This tutorial follows a nanobody, a single-domain antibody, as replacements were made in it a pair at a time. Its target was a shikimate kinase from Chloroflexota, an enzyme of the pathway that makes aromatic amino acids.

Target sequence: MNNNVYITGFSGSGKSTSGKELAQLLERDFVDMDSEIEKLQNESIPSIFTNHGEPFFRSIETGLLDSISRKTDQIVSTGGGVPTIPENVRIMRCTGKIVCLIASVETLSQRISHHSATDGEKADRPMIVSDNQTERIRDLLEIRRESYEQADVLVDTENKSPRMIANEISKVLEL

Starting binder sequence: QVQLVESGGGLVQPGRSLRLSCAASGYDLGRARTAWYRQAPGKQRELVASIGGLGSADYADSVKGRFTISRDNGKNTVYLQMNSLKPEDTAVYYCNVKARNYWGQGTQVTVSS

Structure prediction before any mutation:
């Protein structure tokens, strides 16, 4: 058992900030999958979508997840679309625990609007650029609801600091 | 600390129904994926049904349409309603909380004429 912790959830749910806090708390390595993809491709995620398309992005995302999963005792912030691919869920379940971070659509929309495009959780941004960002987020969350439910446990992030969320993850997973 | 207690098993005739309960203490099932497994003598433990943190349910093909998994958050309990029971359903049934990989002690279901 590789004892990895995979953090899933929509952009703006706090996967990277809470994941970094959790990794520090447990003295484990932290991996941000979106950041790793950009490093490996030497290209931003929006550019990957534009130049190569979403199917290509999903294929390299799954390949990276598989590579990461072979290591142990990691905290992994996954892109928002990672659990929508059944193979990714299988890989995560076989190598660790899945915790999904949730927040209201309004909170997600606010965090995305105030958030730098360069700070983690970037994979959903190509899909939600619109005059109606909140409604696009709501639509995409509904499409993904069943996928996020595949997690071993859900953690509500509403009105909680990254440290509070990390402590809760540690408690509910007994880390 | 964490305790899962299965109940509701028994001896029943084919075609009858049973409802199994998995009551938890020391852990809140309301946001956690919980599953029922079963193990017949001499066989491997197999997944029967699971229910996600927001209530989505998954079933093994062998029980689809006959079994229903549900959760009562007020009682911190997960249920397995088993209808149209067959001799092949005879097994010890176990409750499992996926986040902690914790198991109950099991409850026996025997389906025989």
């Amino acid at each position: 058992m590789n004892n990895n912790v995979y953090i899933t959830g929509f952009s703006g749910s706090g996967k990277s900030t809470s994941g970094k806090e959790l990794a520090q708390l447990l003295e484990r390595d932290f991996v941000d999958m979106d950041s790793e993809i950009e490093k490996l491709q030497n290209e931003s995620i929006p550019s990957i979508f534009t130049n190569h398309g979403e199917p290509f992005f999903r294929s390299i995302e799954t390949g990276l997840l598989d590579s990461i999963s072979r290591k142990t005792d990691q905290i992994v912030s996954t892109g928002g679309g990672v659990p929508t691919i059944p193979e990714n869920v299988r890989i995560m379940r076989c190598t660790g625990k899945i915790v999904c971070l949730i927040a209201s659509v309004e909170t997600l929309s606010q965090r995305i609007s105030h958030h730098s495009a360069t700070d983690g959780e970037k994979a959903d941004r190509p899909m939600i650029v619109s005059d109606n960002q909140t409604e696009r987020i709501r639509d995409l969350l509904e499409i993904r609801r069943e996928s996020y439910e595949q997690a071993d446990v859900l953690v509500d992030t509403e009105n909680k600091s990254p440290r509070m969320i990390a402590n809760e993850i540690s408690k509910v997973l007994e880390l | 600390q964490v305790q899962l207690v299965e109940s509701g098993g028994g001896l029943v005739q084919p075609g009858r129904s049973l409802r199994l309960s998995c009551a938890a203490s020391g852990y809140d099932l309301g946001r956690a994926r919980t599953a029922w497994y079963r193990q017949a003598p001499g066989k491997q433990r197999e997944l029967v049904a699971s229910i996600g943190g927001l209530g989505s349910a998954d079933y093994a093909d062998s029980v689809k349409g006959r079994f229903t998994i549900s959760r009562d958050n007020g009682k911190n309990t997960v249920y397995l309603q088993m209808n149209s029971l067959k001799p092949e359903d005879t097994a010890v049934y176990y409750c499992n909380v996926k986040a902690r990989n914790y198991w109950g002690q099991g409850t026996q279901v025997t389906v025989s004429s």

Both chains are numbered sequentially from their first residue. The structures were computed, and each effect on binding is a computational call from how a structure prediction model scored the interface; nothing was measured, and real binding remains unknown.

In its modelled pose, the starting binder used all three of its variable loops, CDR1 to CDR3. In CDR1, the side chain of Tyr27 hydrogen-bonded to the backbone of the target's Val172, Arg31 paired backbone to backbone with the target's Leu154, and Arg33 did the same with Asp152 while lying near Arg93, a like charge. In CDR2, the backbones of Leu54 and Ser56 hydrogen-bonded to the target's Glu149. In CDR3, the backbone of Lys98 bonded to the target's Lys97, Ala99 lay against Asp152 and Val153, and Arg100 formed a salt bridge with Glu174.

Each candidate below carried two replacements and was compared with the parent sequence, the best design up to that point.

### Candidate 1: Arg33Tyr and Gly53Leu

Once Arg33Tyr and Gly53Leu were introduced, the predicted interaction between this binder and the target weakened greatly, so the parent sequence stayed as it was. Arg33 in CDR1 had reached the backbone of the target's Glu149 as well as Asp152, while Gly53 in CDR2 only grazed Glu149 and Leu154. The model could not place the variant reliably, so its new contacts cannot be read. Losing Arg33's polar contacts may have contributed.

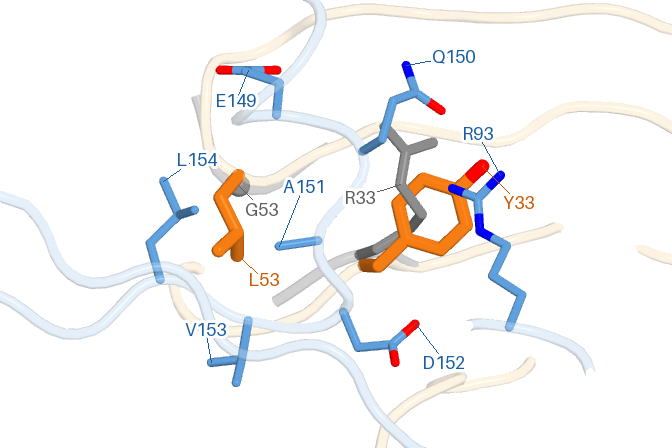
Arg33Tyr and Gly53Leu, with old side chains in gray and new ones in orange, laid onto the earlier pose beside the target's Arg93, Glu149, Asp152 and Leu154 in blue. These views use one predicted model apiece and draw its polar contacts as dashes; the text goes by what most predictions agree on, which may be fewer bonds.

### Candidate 2: Lys98Pro and Asn101Asp

With Lys98Pro and Asn101Asp in place, binding to the target was predicted to be stronger than for the parent sequence, and both CDR3 replacements were carried forward. Pro98 kept the backbone hydrogen bond to the target's Lys97 but lost Lys98's contact with Asp152. Asn101 had merely brushed Lys97; Asp101 formed a salt bridge with it. That pairing of opposite charges may have helped, though the two replacements were not separated. Elsewhere, the binder's Asp58 gained a hydrogen bond to the target's Gln150.

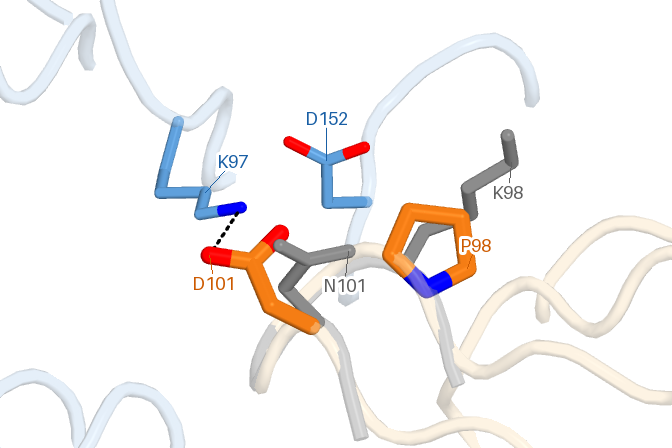
Lys98Pro and Asn101Asp beside the target's Lys97 and Asp152.

### Candidate 3: Asp58Asn and Arg100Lys

In the Asp58Asn and Arg100Lys variant, the binder's hold on the target was predicted to be weaker, and neither replacement was kept. In CDR2, Asp58 had hydrogen-bonded to the target's Gln150, whereas Asn58 made only marginal contact there. In CDR3, Lys100 retained the salt bridge with Glu174 and also touched Val172. The lost polar contact at Gln150 is one possible reason for the decline.

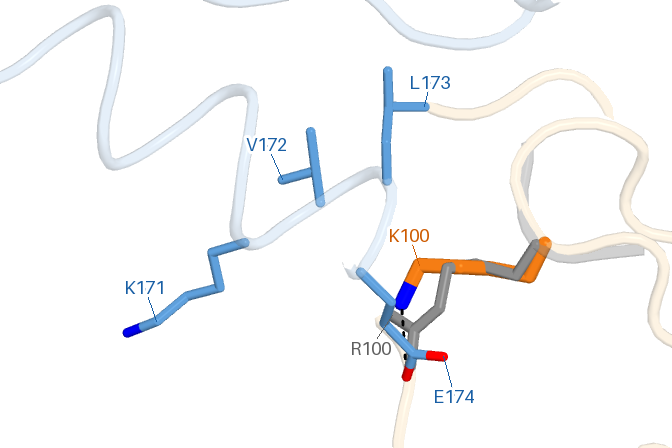
Arg100Lys beside the target's Lys171, Val172, Leu173 and Glu174.

### Candidate 4: Arg31Gly and Ala32Leu

Once Arg31Gly and Ala32Leu were introduced, the binder became, by prediction, neither a tighter nor a weaker binder, and the parent sequence was retained. Both positions are in CDR1. Gly31 kept the backbone pairing with the target's Leu154 but gave up the side-chain contact. Ala32 had scarcely met Asp152 and Val153, while Leu32 rested against Val153. The nonpolar contact gained may have offset the one lost.

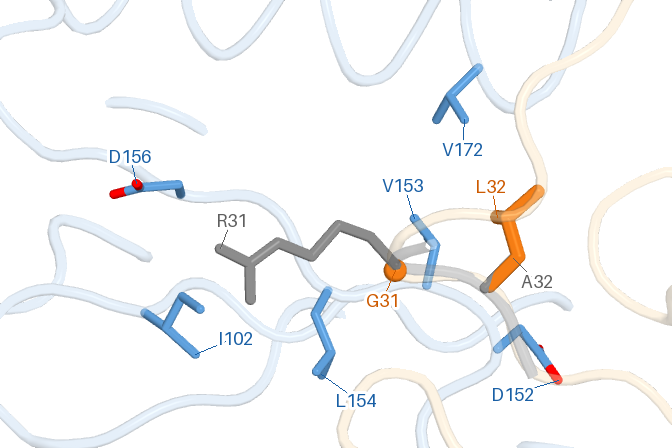
Arg31Gly and Ala32Leu near the target's Asp152, Val153, Leu154 and Val172.

### Candidate 5: Arg31Gly and Arg100Lys

Once Arg31Gly and Arg100Lys were introduced, the predicted interaction between this binder and the target weakened, and neither was adopted. Gly31 again held Leu154 through its backbone alone. Lys100 still touched the target's Glu174, but the salt bridge was gone, as was the contact with Leu173. Losing that opposite-charge pairing plausibly contributed, although the Arg31 side chain was missing too.

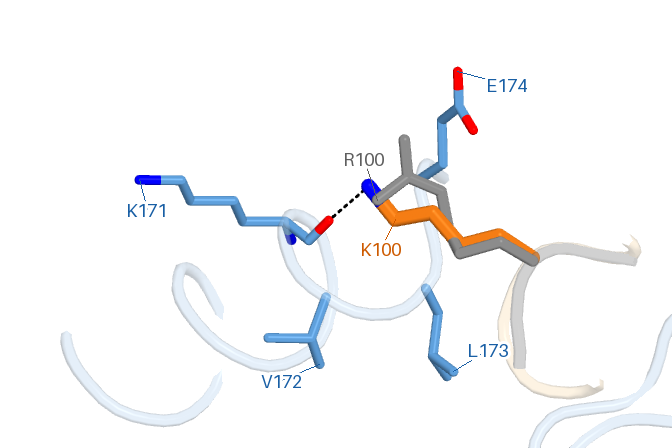
Arg100Lys beside the target's Lys171, Val172, Leu173 and Glu174.

### Candidate 6: Ala32Trp and Ser56Tyr

With Ala32Trp and Ser56Tyr in place, binding to the target was predicted to be weaker than for the parent sequence, which remained unchanged. Trp32 in CDR1 spread over the target's Asp152, Val153 and Val172. Tyr56 in CDR2 kept Ser56's backbone bond to Glu149 and added a side-chain hydrogen bond to Glu146. Yet Tyr27 lost its bond to Val172, Pro98 its bond to Lys97, and Arg100 its contact with Leu173. The bulk of the new aromatic side chains may have disturbed these neighbors.

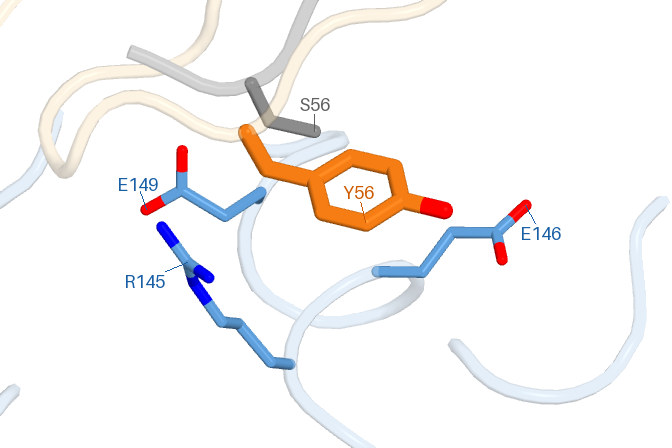
Ser56Tyr beside the target's Arg145, Glu146 and Glu149.

### Candidate 7: Arg100Trp and Asp101Tyr

In the Arg100Trp and Asp101Tyr variant, the binder's hold on the target was predicted to be far weaker, and the parent sequence stood. These CDR3 neighbors had supplied two salt bridges, Arg100 with the target's Glu174 and Asp101 with its Lys97. No dependable placement emerged for the variant, so its contacts are unknown. Neither aromatic side chain carries the charge it replaced, which may explain much of the loss.

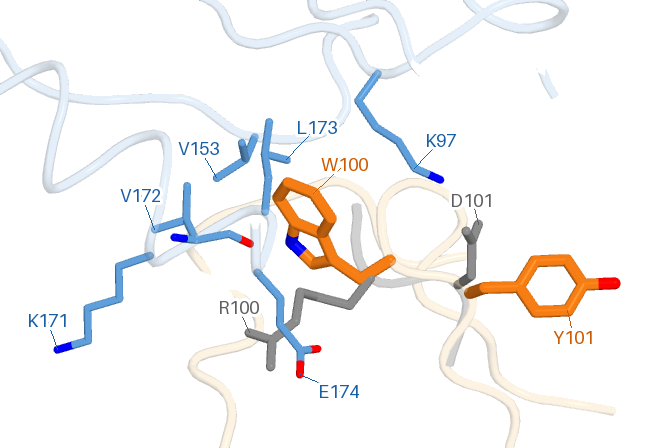
Arg100Trp and Asp101Tyr laid onto the earlier pose, near the target's Lys97, Val172, Leu173 and Glu174.

### Candidate 8: Ala32Leu and Arg100Lys

Once Ala32Leu and Arg100Lys were introduced, the binder became a tighter binder by prediction, and both joined the parent sequence. Leu32 settled against the target's Val153, a match of nonpolar side chains that may have helped. Lys100 kept the salt bridge with Glu174 and added a side-chain hydrogen bond to the backbone of Val172, while losing contact with Leu173. Tyr27's bond to Val172 and Leu54's backbone bond to Glu149 disappeared. Each replacement had failed to help in other company, so neither can claim the gain alone.

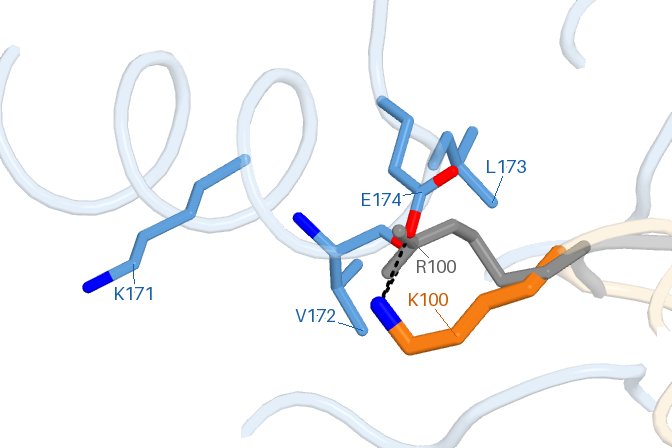
Arg100Lys beside the target's Lys171, Val172, Leu173 and Glu174.

### Candidate 9: Arg31Gly and Asp58Asn

Once Arg31Gly and Asp58Asn were introduced, the predicted interaction between this binder and the target persisted essentially unaltered, and neither was carried forward. Gly31 kept the backbone pairing with Leu154 without the side-chain contact. Asn58 held the same hydrogen bond to the target's Gln150 that Asp58 had made, and Leu54 regained its backbone bond to Glu149. That regained bond may have balanced the loss at position 31.

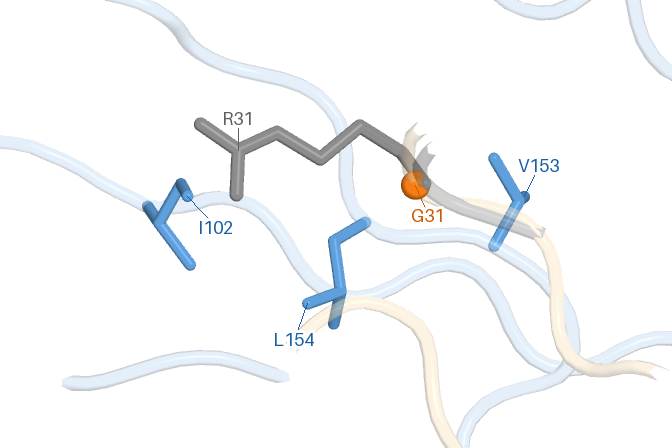
Arg31Gly beside the target's Ile102, Val153 and Leu154.

### Candidate 10: Leu54Phe and Asp101Arg

With Leu54Phe and Asp101Arg in place, binding to the target was predicted to be weaker than for the parent sequence, which was kept. Phe54 in CDR2 still touched the target's Glu149 and Leu154, and added Ile102 and a backbone bond to Arg145. Arg101 in CDR3 found no lasting partner, and the salt bridge with Lys97 was lost. Facing one positive charge with another is a likely handicap.

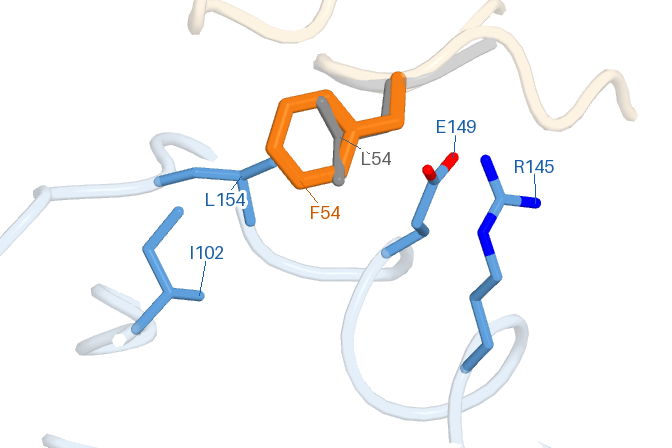
Leu54Phe beside the target's Ile102, Arg145, Glu149 and Leu154.

### Candidate 11: Pro98Phe and Asp101Ser

In the Pro98Phe and Asp101Ser variant, the binder's hold on the target was predicted to be far weaker, so the parent sequence was unchanged. Phe98 kept the backbone bond to the target's Lys97 and gained contact with Arg93 and Asp152. Ser101, however, lost the salt bridge with Lys97, Arg31 no longer touched Leu154, and Ala99 left Asp152. An uncharged serine cannot replace aspartate's charge pairing, which may account for part of the drop.

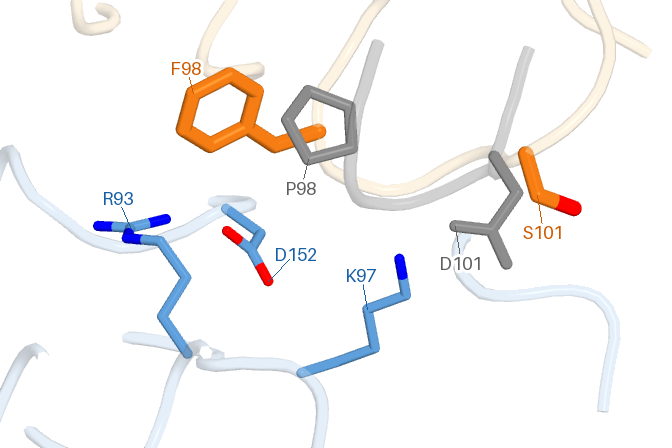
Pro98Phe and Asp101Ser beside the target's Arg93, Lys97 and Asp152.

### Candidate 12: Thr34Val and Asp58Asn

Once Thr34Val and Asp58Asn were introduced, the binder became a tighter binder by prediction, and both entered the parent sequence. Position 34, in CDR1, had no lasting contact with the target before or after. Asn58 kept Asp58's hydrogen bond to Gln150, and Leu54 recovered its backbone bond to Glu149. Since Candidate 9 showed those same CDR2 features without improving, the contacts do not explain this gain.

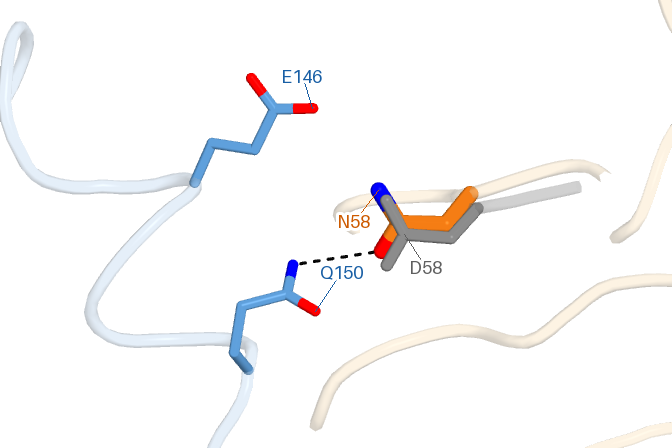
Asp58Asn beside the target's Glu146 and Gln150.

### Candidate 13: Gly53Leu and Ser56Lys

Once Gly53Leu and Ser56Lys were introduced, the predicted interaction between this binder and the target weakened greatly, and both were dropped. Leu53 lay against the target's Val153 and Leu154, and Lys56 gained a salt bridge with Glu146 while keeping its backbone bond to Glu149. In exchange, Leu54 lost contact with Leu154 and Asn58 lost its bond to Gln150. The larger side chains may have crowded their CDR2 neighbors.

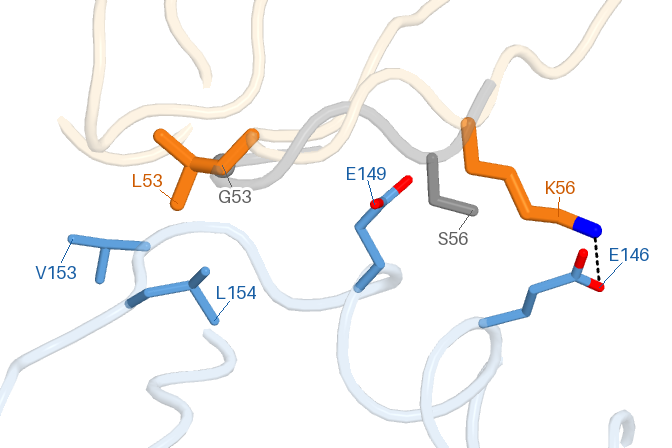
Gly53Leu and Ser56Lys beside the target's Glu146, Glu149, Val153 and Leu154.

### Candidate 14: Ser56Ile and Lys100Arg

With Ser56Ile and Lys100Arg in place, binding to the target was predicted to be weaker than for the parent sequence, which was retained. Ile56 kept the backbone bond to Glu149 and touched Arg145 and Glu146. Arg100 kept the salt bridge with Glu174 and bonded to the backbones of Lys171 and Val172, but the binder's Tyr102 lost contact with Glu174. A nonpolar isoleucine among charged residues may be a poor match.

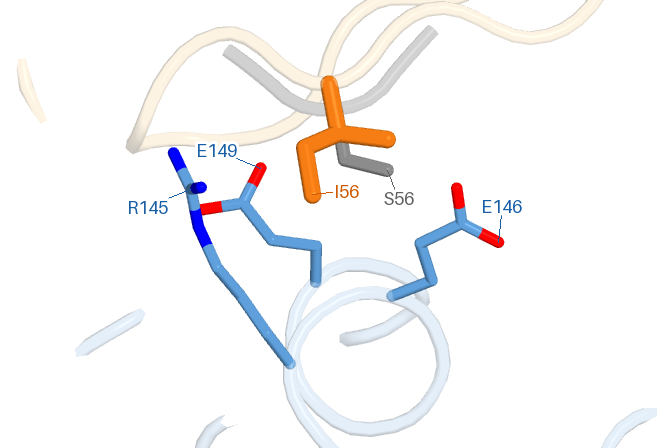
Ser56Ile beside the target's Arg145, Glu146 and Glu149.

### Candidate 15: Ala99Lys and Lys100Arg

In the Ala99Lys and Lys100Arg variant, the binder's hold on the target was predicted to be far weaker, and neither was kept. The whole modelled pose shifted. Lys99 still touched the target's Asp152, but Arg100 lost the salt bridge with Glu174 and only skimmed Val172. Arg31 and Arg33 found new salt bridges with Asp156 and Glu149, while Arg31's backbone pairing with Leu154 and Leu32's contact with Val153 vanished. The new charge pairs apparently did not compensate.

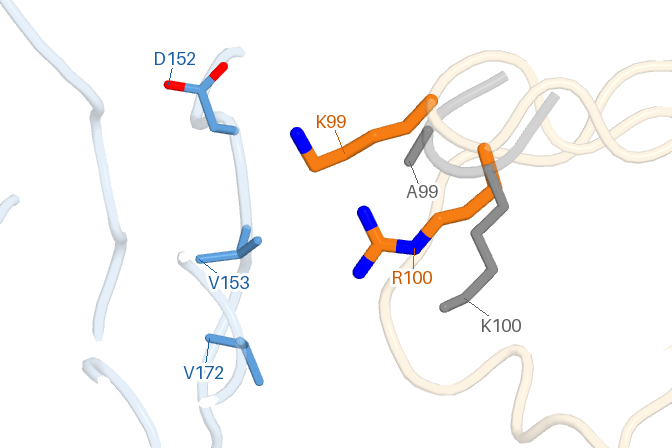
Ala99Lys and Lys100Arg, with the old binder laid onto the new pose, near the target's Asp152, Val153 and Val172.

### Candidate 16: Arg33Lys and Gly55Phe

Once Arg33Lys and Gly55Phe were introduced, the binder became a much weaker binder by prediction, and the parent sequence stood. Lys33 kept the backbone pairing with Asp152, stayed near the like-charged Arg93, and gained a side-chain bond to the backbone of Gln150, though it lost contact with Ala151. Phe55 preserved Gly55's backbone bond to Glu149. These contacts do not explain so large a drop.

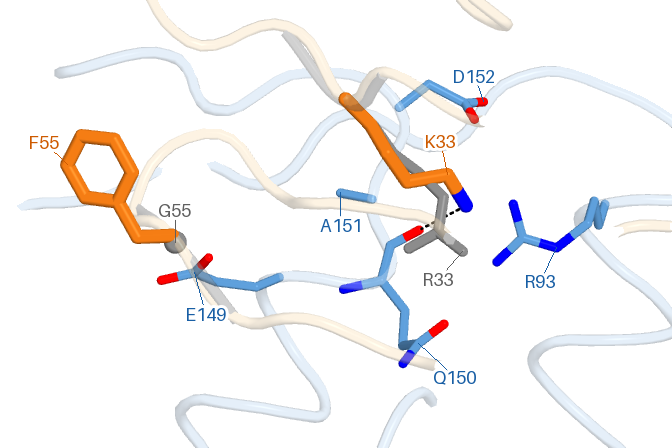
Arg33Lys and Gly55Phe beside the target's Arg93, Glu149, Gln150, Ala151 and Asp152.

### Candidate 17: Leu54Arg and Asp101Ala

Once Leu54Arg and Asp101Ala were introduced, the predicted interaction between this binder and the target weakened, and neither was adopted. Arg54 reproduced Leu54's contacts with Glu149 and Leu154, including the backbone bond. Ala101 had no lasting contact, so the salt bridge with Lys97 was gone. Its absence is a reasonable, though unisolated, explanation.

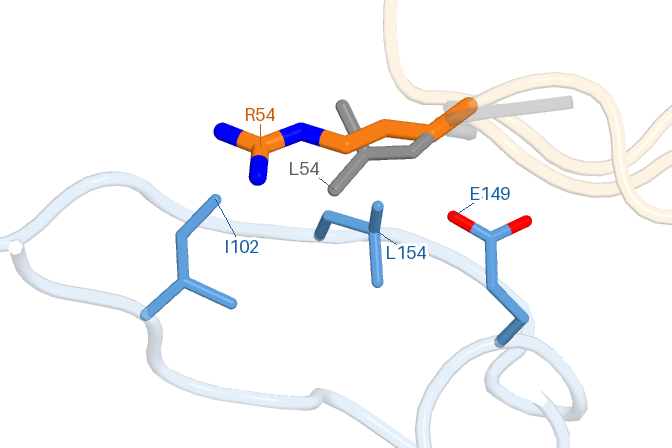
Leu54Arg beside the target's Ile102, Glu149 and Leu154.

### The best design

The overall best was the parent sequence established by Candidate 12. It combined Ala32Leu, Thr34Val, Asp58Asn, Lys98Pro, Arg100Lys and Asn101Asp, and was predicted to bind far more strongly than the starting design.

Final binder sequence: QVQLVESGGGLVQPGRSLRLSCAASGYDLGRLRVAWYRQAPGKQRELVASIGGLGSANYADSVKGRFTISRDNGKNTVYLQMNSLKPEDTAVYYCNVPAKDYWGQGTQVTVSS

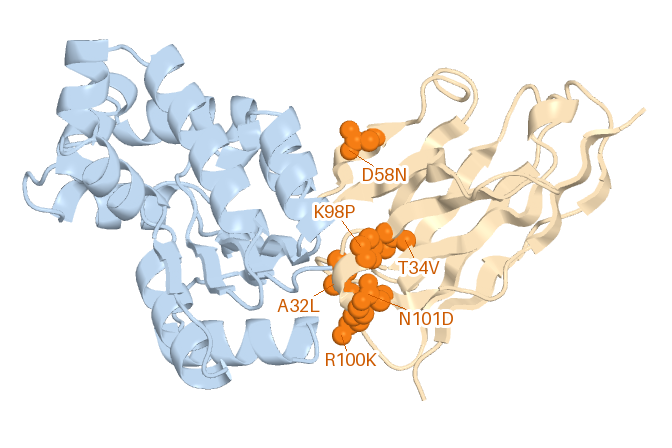
The whole final complex, with the target in pale blue, the binder in pale orange, and the side chains that differ from the start as orange spheres.

### What this target wants from a binder

The predictions favored a binder with charges matched at the edges of CDR3. Position 101 wanted a negative side chain facing the target's Lys97: tyrosine, arginine, serine and alanine all accompanied weaker predictions, though always alongside a second replacement. Position 100 wanted a positive one facing Glu174. Lysine served well with Leu32 but not in two earlier pairings, so the choice between lysine and arginine depended on context.

In CDR1, a medium-sized nonpolar side chain at position 32 suited Val153, while tryptophan appeared in a weaker candidate. Arg33 was best left alone, since both tyrosine and lysine coincided with large losses, despite its closeness to Arg93. Position 31 worked mainly through its backbone, and glycine there never brought a gain.

CDR2 met Glu149 largely through its backbone, and favored compact residues at 53, 55 and 56, with leucine at 54 and asparagine at 58 beside Gln150. Bulky or charged replacements in this stretch often made new contacts yet never improved the prediction. Pro98 and Ala99 likewise fared better than phenylalanine and lysine. The benefit of Val34 remains uncertain. Above all, the predictions favored keeping established contacts over adding new ones that disturb their neighbors.